# Tuning a nanobody against a nicotinamide N-methyltransferase-like protein

How do you grip a glutamate-rich strand and the greasy patch beside it at the same time? Buried carboxylates need polar partners, while exposed hydrocarbon wants a close nonpolar fit. That was the problem at this site on a nicotinamide N-methyltransferase-like protein from jawed vertebrates. All structures and outcomes here are computed predictions, untested at the bench.

Target: MEIGFSDGDYYEEKFDSRVFLETYFNSTFGHRQENEFLAFTLKNLVNVFSSGPKFRRLLEIGSGPCLHFALCASGHATEMVLSDFVPSNCQEIELWLKNDAGAFDWSHFAKLVCELEGNREKWTEKERKLRDSIKQVLRCDVNQTNPLDPVELEPVDCLMTSLCLEVACKDKAAYCAALRNVTALLKPGGVLIMNGVLNQTFYTVNNHKFSCVKFDQAFLRNILKEVGYEIEQLEIFDGLDKSQNTLSDFNAIFFLVAQKNKNAPC

Starting nanobody: QVQLVESGGGLVQAEGSLRLSCLVSGDKFNRFAAGWYRQAPGKQREFVARIYTQGLTDYADSVRGRFTISKDNSKKTLYLQMGSLQPEDTAVYYCRLSLLTSYWGQGTQVTVSS

Computed backbone of the complex, before any changes:
């Protein structure tokens, strides 16, 4: 059964940030597929950040209410900017930054990230460094030429995005345009880290379905090249057990690292 | 400390075949994407092929279907099987490991005569 495009008004009305966190990011994880998705993602993120130079400034586009990407980047970027379309998602991040008693507990992810780095006992320091590094939490709309409008941010060294463009866009043409919009926020020679799903048409939060642009690996590779990236890392995981998944319909997950061409002339 | 040593270059007739090897010292081979680049005289270095850590591959359009990249994790060796070679494939071929930071070999000369 096909669903129509989930626009911004639908997201503001129906997307429940805390239910999303409890559904997909609970300490015990949900069903087995969610555990495999997060394990794949965190392992790849830790490998990327442990392997390269420290970034001066890093931007996350479409963070949702989530800190697991930012936790992996903690200690590997001097300054971070997080951003999302849904105001309640930004509010969840702000609660955590203030160390508010009502904040979602990310300590199980901080511990896991530190364990993958070989220093599980340093998870409180990981959280403190992250709070020090996040300088802003901004509204973003990837369908605008400047996704951070009205904020004029200098281009960053590293851009991270996960599960954002495919849900923010009504079709592949809009996906391509959105990718160009966020790419303008990245310096020439800068690093894109992208994580997402292949062949997904929907996902579910609090019994509401949200649309997703369906695409495969060939489309993804082609559009990144067309926009001006060279893919440095591409990992696909398609061994997921889907037998009990009623929340979404993707058939594989991807993780990639790409570099924006330094010599992309006008 | 990572060192990359290419071998297998040489002179070959057009339509011939050649297999390049790249031996990687150190413990980074399984953590990095690995690839081949080439540089012809007077030209900029260009991408040839890449194999990602879990086995996916990518090729330049000019070599797709003629070249095959592979690796042997136990030997820490990257390979490039080159077939249907043409004079335009003449270049120094470089092995590369890369994830945010690039490590390069010294290069091996491949010359394709008509």
């Amino acid at each position: 059964m096909e669903i129509g495009f989930s626009d911004g008004d639908y997201y503001e009305e129906k997307f429940d940030s805390r239910v999303f966190l409890e559904t997909y990011f609970n300490s015990t994880f949900g069903h087995r597929q969610e555990n495999e998705f997060l394990a794949f993602t965190l392992k790849n993120l830790v490998n990327v950040f442990s392997s390269g130079p420290k970034f001066r400034r890093l931007l996350e586009i479409g963070s949702g209410p989530c800190l697991h990407f930012a936790l992996c980047a903690s200690g590997h970027a001097t300054e971070m900017v997080l951003s999302d379309f849904v105001p309640s998602n930004c509010q969840e991040i702000e609660l955590w930054l203030k160390n508010d008693a009502g904040a979602f507990d990310w300590s199980h992810f901080a511990k896991l990230v530190c364990e993958l780095e070989g220093n599980r006992e340093k998870w409180t320091e990981k959280e403190r460094k992250l709070r020090d590094s996040i300088k802003q939490v901004l509204r973003c709309d990837v369908n605008q030429t400047n996704p951070l409008d009205p904020v004029e941010l200098e281009p960053v060294d590293c851009l991270m995005t996960s599960l954002c463009l495919e849900v923010a866009c009504k079709d592949k043409a809009a996906y391509c345009a959105a990718l160009r919009n966020v790419t303008a926020l990245l310096k020439p020679g800068g690093v894109l880290i992208m994580n997402g799903v292949l062949n997904q048409t929907f996902y579910t939060v609090n019994n509401h379905k949200f649309s997703c642009v369906k695409f495969d690996q060939a489309f993804l590779r082609n559009i990144l090249k067309e926009v001006g990236y060279e893919i440095e890392q591409l990992e696909i995981f398609d061994g997921l057990d889907k037998s009990q998944n009623t929340l979404s319909d993707f058939n594989a997950i991807f993780f990639l690292v790409a570099q924006k061409n330094k010599n992309a002339p006008c | 400390q990572v060192q990359l040593v290419e071998s297998g270059g040489g002179l070959v007739q057009a339509e011939g075949s050649l297999r390049l090897s790249c031996l990687v010292s150190g413990d980074k081979f399984n953590r990095f994407a690995a690839g081949w680049y080439r540089q012809a005289p007077g030209k900029q270095r260009e991408f040839v092929a890449r194999i990602y850590t879990q086995g996916l591959t990518d090729y330049a359009d000019s070599v797709r279907g003629r070249f095959t990249i592979s690796k042997d994790n136990s030997k820490k060796t990257l390979y490039l099987q080159m077939g249907s070679l043409q004079p335009e494939d003449t270049a120094v071929y470089y092995c590369r490991l890369s994830l945010l930071t690039s490590y390069w070999g010294q290069g091996t000369q491949v010359t394709v005569s008509s």

Numbering is sequential along each chain, with no antibody scheme. Mutations are always in the nanobody, and each round was built on and compared with the best design so far, called the reference.

## Round 1: Phe32→Met

Phe32→Met was likely an improvement in predicted binding, and it became the reference. In CDR1, Phe32 had rested against target Ser51, whereas methionine found no lasting partner. Nanobody Leu99 picked up Ser51, but Tyr37 and Ser98 lost hydrogen bonds to target Glu230 and Glu232, and Leu100 left target Val48. These contacts don't explain the gain.

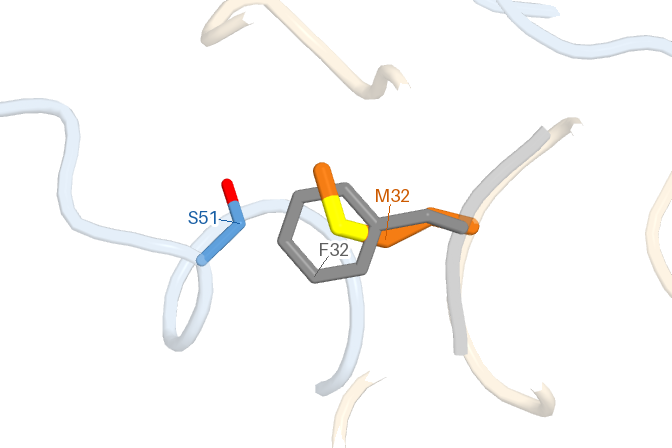
Phe32→Met near Ser51, with the old side chain gray, the new one orange and target residues blue. Each close-up shows one of several predicted models, with close polar atoms joined by dashes; the text counts only contacts that most of the models share.

## Round 2: Arg50→Gly

The Arg50→Gly variant was predicted to bind far more weakly than the reference. This CDR2 arginine had formed a salt bridge with target Glu230 and a hydrogen bond to the Ile231 backbone. Glycine can supply neither side-chain interaction, and the nanobody docked differently, with Gly50 just grazing target Phe29. Arg50 probably anchored the orientation.

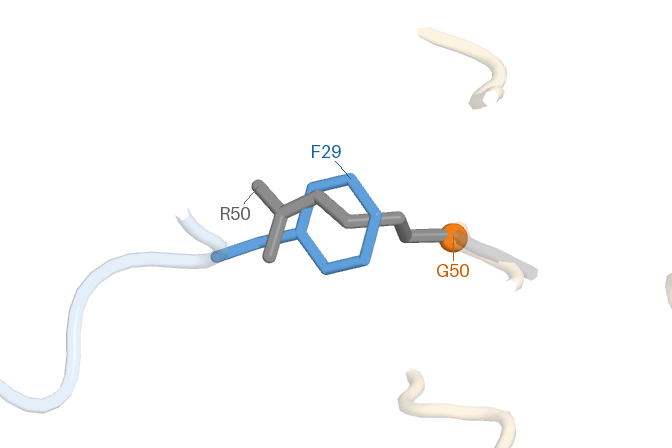
Arg50→Gly near target Phe29, with the old binder overlaid on the new pose.

## Round 3: Asp58→Trp/Leu100→Met

With Asp58→Trp/Leu100→Met, modelled binding appeared greatly diminished. Asp58 in CDR2 had paired with target Arg221, while Leu100 in CDR3 lay against target Pro53, Val191 and Val257. The variant could not be placed reliably. Losing the charge pair or reshaping the hydrophobic contact could each have been responsible.

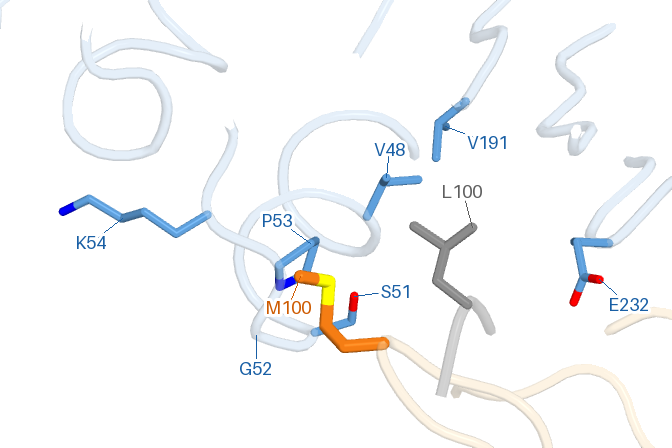
Leu100→Met overlaid on the earlier design's pose, near target Val48, Pro53 and Val191.

## Round 4: Thr53→Ile

Thr53→Ile was tried next; binding rose, per the model, and the mutation was kept. This CDR2 position gave up a side-chain hydrogen bond to target Glu235 but retained its backbone one, and isoleucine nestled against Gln233 and Glu235. Even polar side chains have hydrocarbon stems, and covering them plausibly outweighed the lost bond.

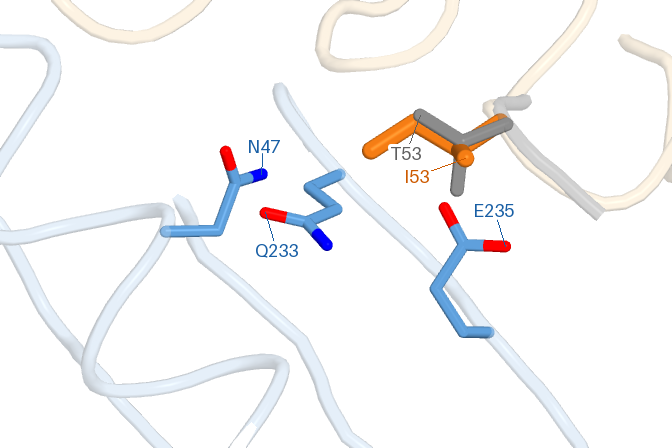
Thr53→Ile beside target Asn47, Gln233 and Glu235.

## Round 5: Tyr52→Phe

In the Tyr52→Phe variant, predicted binding was about as strong as in the reference, which stayed unchanged. Either ring lay along the target strand from Ile231 to Leu234, suggesting that the hydroxyl added little at this CDR2 position.

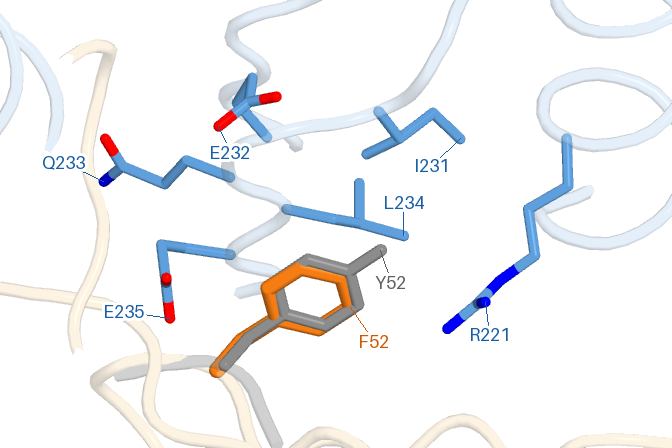
Tyr52→Phe along target Ile231, Glu232, Gln233 and Leu234.

## Round 6: Arg31→Thr/Ala33→Ile

The takeaway for Arg31→Thr/Ala33→Ile was that computed binding deteriorated badly. In CDR1, the Arg31 backbone had hydrogen-bonded to target Asn47, and Ala33 had only brushed target Glu232. No dependable complex emerged for the variant. Isoleucine may have crowded that carboxylate, but neither mutation was tested alone.

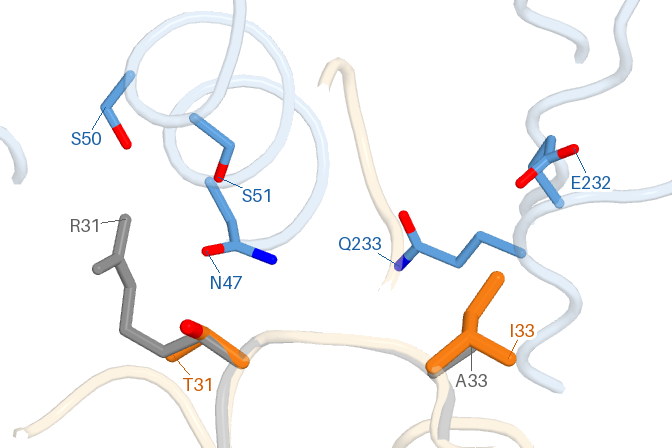
Arg31→Thr/Ala33→Ile overlaid on the earlier design's pose, near target Asn47, Ser51 and Glu232.

## Round 7: Ile53→Tyr

Ile53→Tyr was likely a large setback for predicted binding. Tyrosine still touched target Gln233 and Glu235 and also reached Asn47, but the backbone hydrogen bond to Glu235 disappeared, and nanobody Leu56 lost target Ile236. The bulky ring probably pushed CDR2 off the strand.

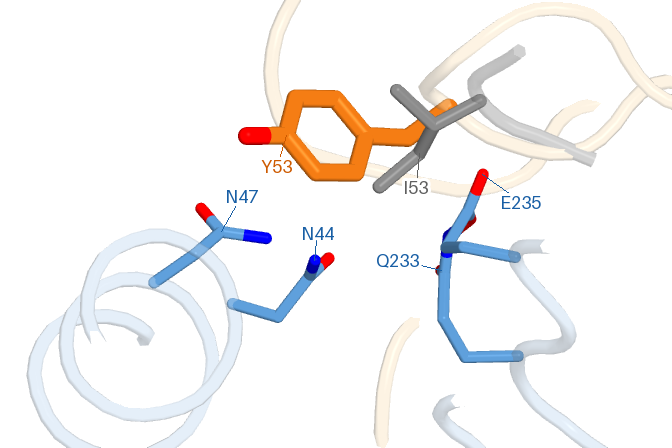
Ile53→Tyr among target Asn44, Asn47, Gln233 and Glu235.

## Round 8: Arg31→Gln

The Arg31→Gln variant's modelled binding was on par with the reference, so arginine stayed. The hydrogen bond to target Asn47 came from the backbone and survived the swap. A positive charge seemed unnecessary here.

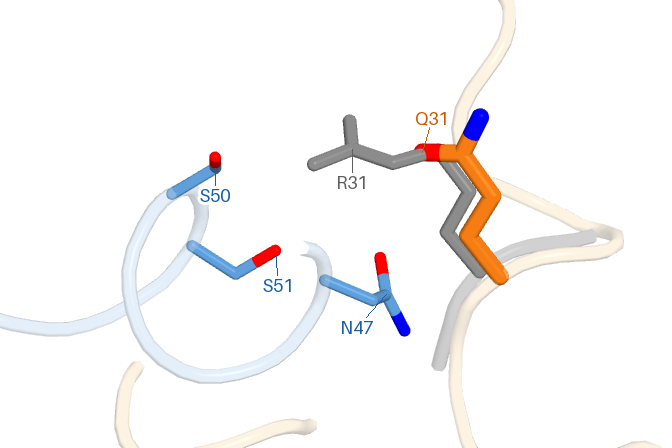
Arg31→Gln near target Asn47, Ser50 and Ser51.

## Round 9: Leu99→Ile

With Leu99→Ile, predicted binding appeared enhanced, giving a new reference. In CDR3, leucine had touched target Asn47, Val48, Ser51, Gln233 and Val257. Isoleucine kept just the valines, while nanobody Thr101 gained a hydrogen bond to the target's Ser51 backbone. Branching closer to the main chain may have settled the loop into a better fit.

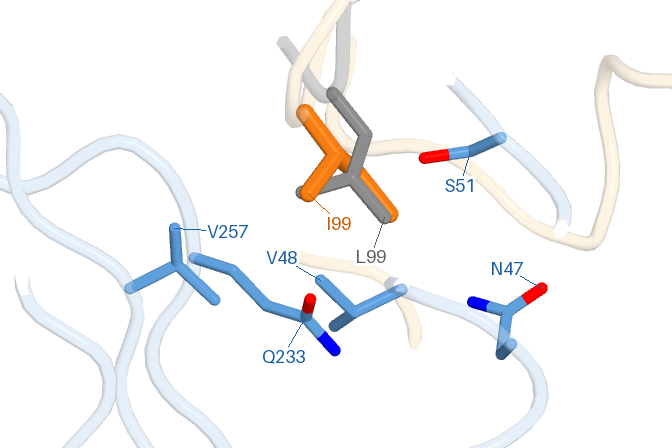
Leu99→Ile among target Asn47, Val48, Ser51, Gln233 and Val257.

## Round 10: Ala33→Thr/Tyr52→Phe

Ala33→Thr/Tyr52→Phe came next; binding rose in the model, and both mutations were carried forward. Where alanine had merely grazed target Glu232, threonine hydrogen-bonded to its backbone. Phe52 kept tyrosine's strand contacts, and nanobody Arg50 and Ile99 gained packing against target Glu230 and Gln233, respectively. Round 5 makes Thr33 the likelier contributor, though that test used an earlier reference.

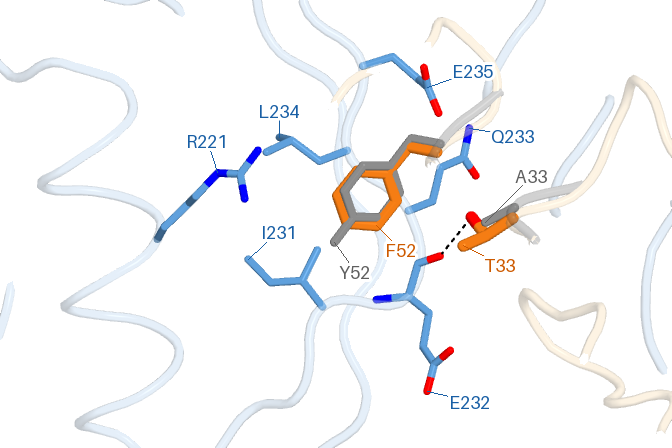
Ala33→Thr/Tyr52→Phe beside the target strand from Ile231 to Glu235.

## Round 11: Phe52→Tyr/Ile99→Leu

In the Phe52→Tyr/Ile99→Leu variant, computed binding was weaker than in the reference. The ring at 52 kept its partners, while leucine added target Asn47, Val48 and Ser51 to isoleucine's Gln233 and Val257. Rounds 5 and 9 point toward leucine as the cost, without proving it for this pair. Touching more of the target did not guarantee a better design.

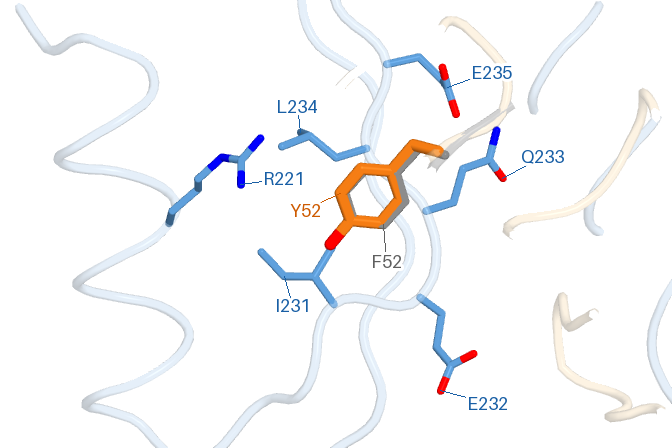
Phe52→Tyr along target Ile231, Glu232, Gln233 and Leu234.

## Round 12: Leu100→Lys

For Leu100→Lys, the upshot was that predicted binding deteriorated sharply. Leucine had sat among target Val48, Gly52, Phe55 and Val191. Lysine lost Val191, added Ser51 and hydrogen-bonded to the Phe49 and Pro53 backbones. Those bonds probably could not repay the cost of stripping water from a charge in a hydrophobic patch.

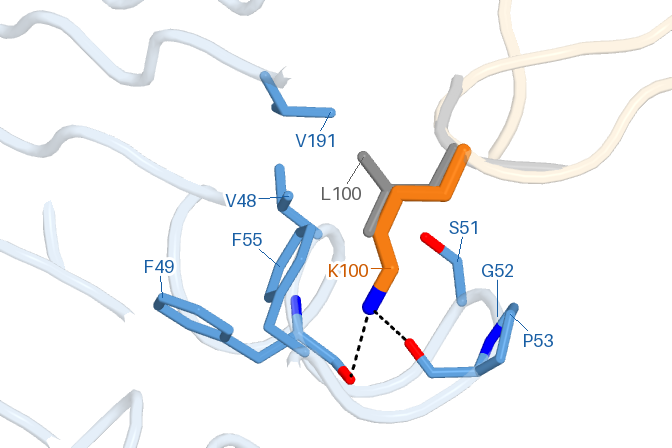
Leu100→Lys among target Val48, Phe49, Pro53, Phe55 and Val191.

## Round 13: Ser98→Glu

Ser98→Glu was likely a major setback in modelled binding. In the reference, this CDR3 serine had regained its hydrogen bond to target Glu232. With glutamate there was no trustworthy placement, plausibly because a longer, negative side chain now faced another carboxylate.

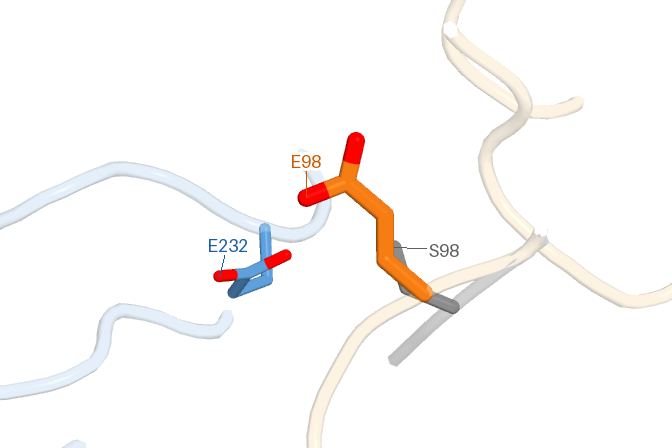
Ser98→Glu overlaid on the earlier design's pose, beside target Glu232.

## Round 14: Ser98→Gly

The Ser98→Gly variant was predicted to bind more weakly than the reference. Glycine lost the hydrogen bond and scarcely met target Glu232. Nanobody Leu100 traded target Val48 and Gly52 for Pro53, Val257 and a backbone hydrogen bond to Glu232, while nanobody Ile53 lost target Gln233. Together with round 13, this suggests that serine's small hydroxyl side chain both satisfied the carboxylate and steadied the loop.

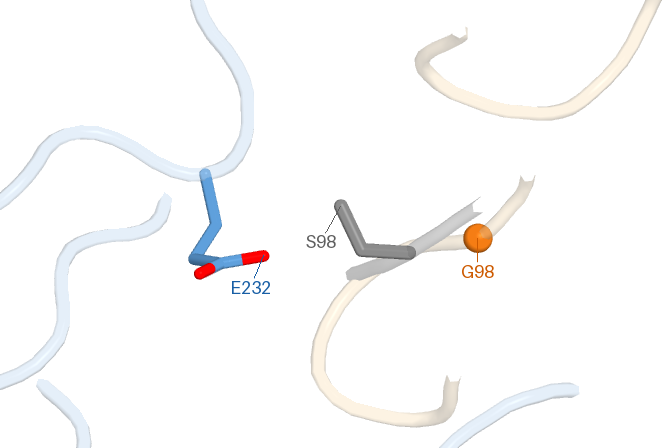
Ser98→Gly beside target Glu232.

## What this target wants

The best design was the one from round 10, carrying Phe32→Met/Ala33→Thr/Tyr52→Phe/Thr53→Ile/Leu99→Ile. It was predicted to bind far better than the start, with a confidently modelled interface.

Final nanobody: QVQLVESGGGLVQAEGSLRLSCLVSGDKFNRMTAGWYRQAPGKQREFVARIFIQGLTDYADSVRGRFTISKDNSKKTLYLQMGSLQPEDTAVYYCRLSILTSYWGQGTQVTVSS

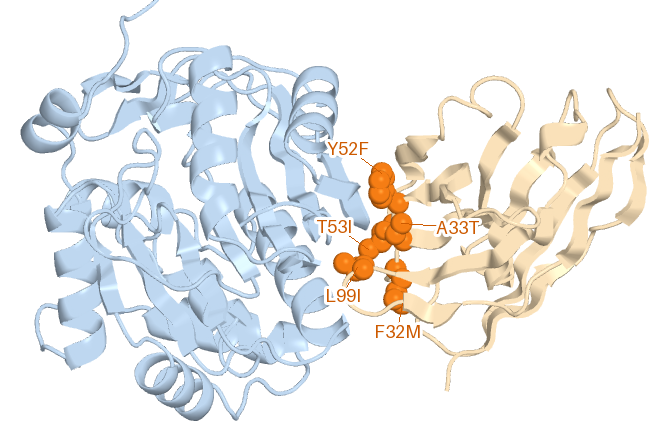
The final complex, with the target pale blue, the nanobody pale orange and side chains that differ from the start as orange spheres.

The predictions favor complementary polar groups along the acidic strand: nanobody Arg50 for target Glu230, and Ser98, probably helped by Thr33, at target Glu232. Nanobody Tyr37 and Arg96 also engaged those glutamates, but were never varied. CDR2 did best with an aromatic ring at 52 and a compact hydrophobe at 53 that preserved the backbone bond to target Glu235.

For the greasy patch, the predictions favor Ile99 against target Val257 and Leu100 among target Val48, Phe55 and Val191. In CDR1, methionine beat phenylalanine at 32 for unclear reasons, and 31 accepted arginine or glutamine. The models argue against removing Arg50, putting a bulky ring at 53, using an acid or glycine at 98, or burying a charge at 100.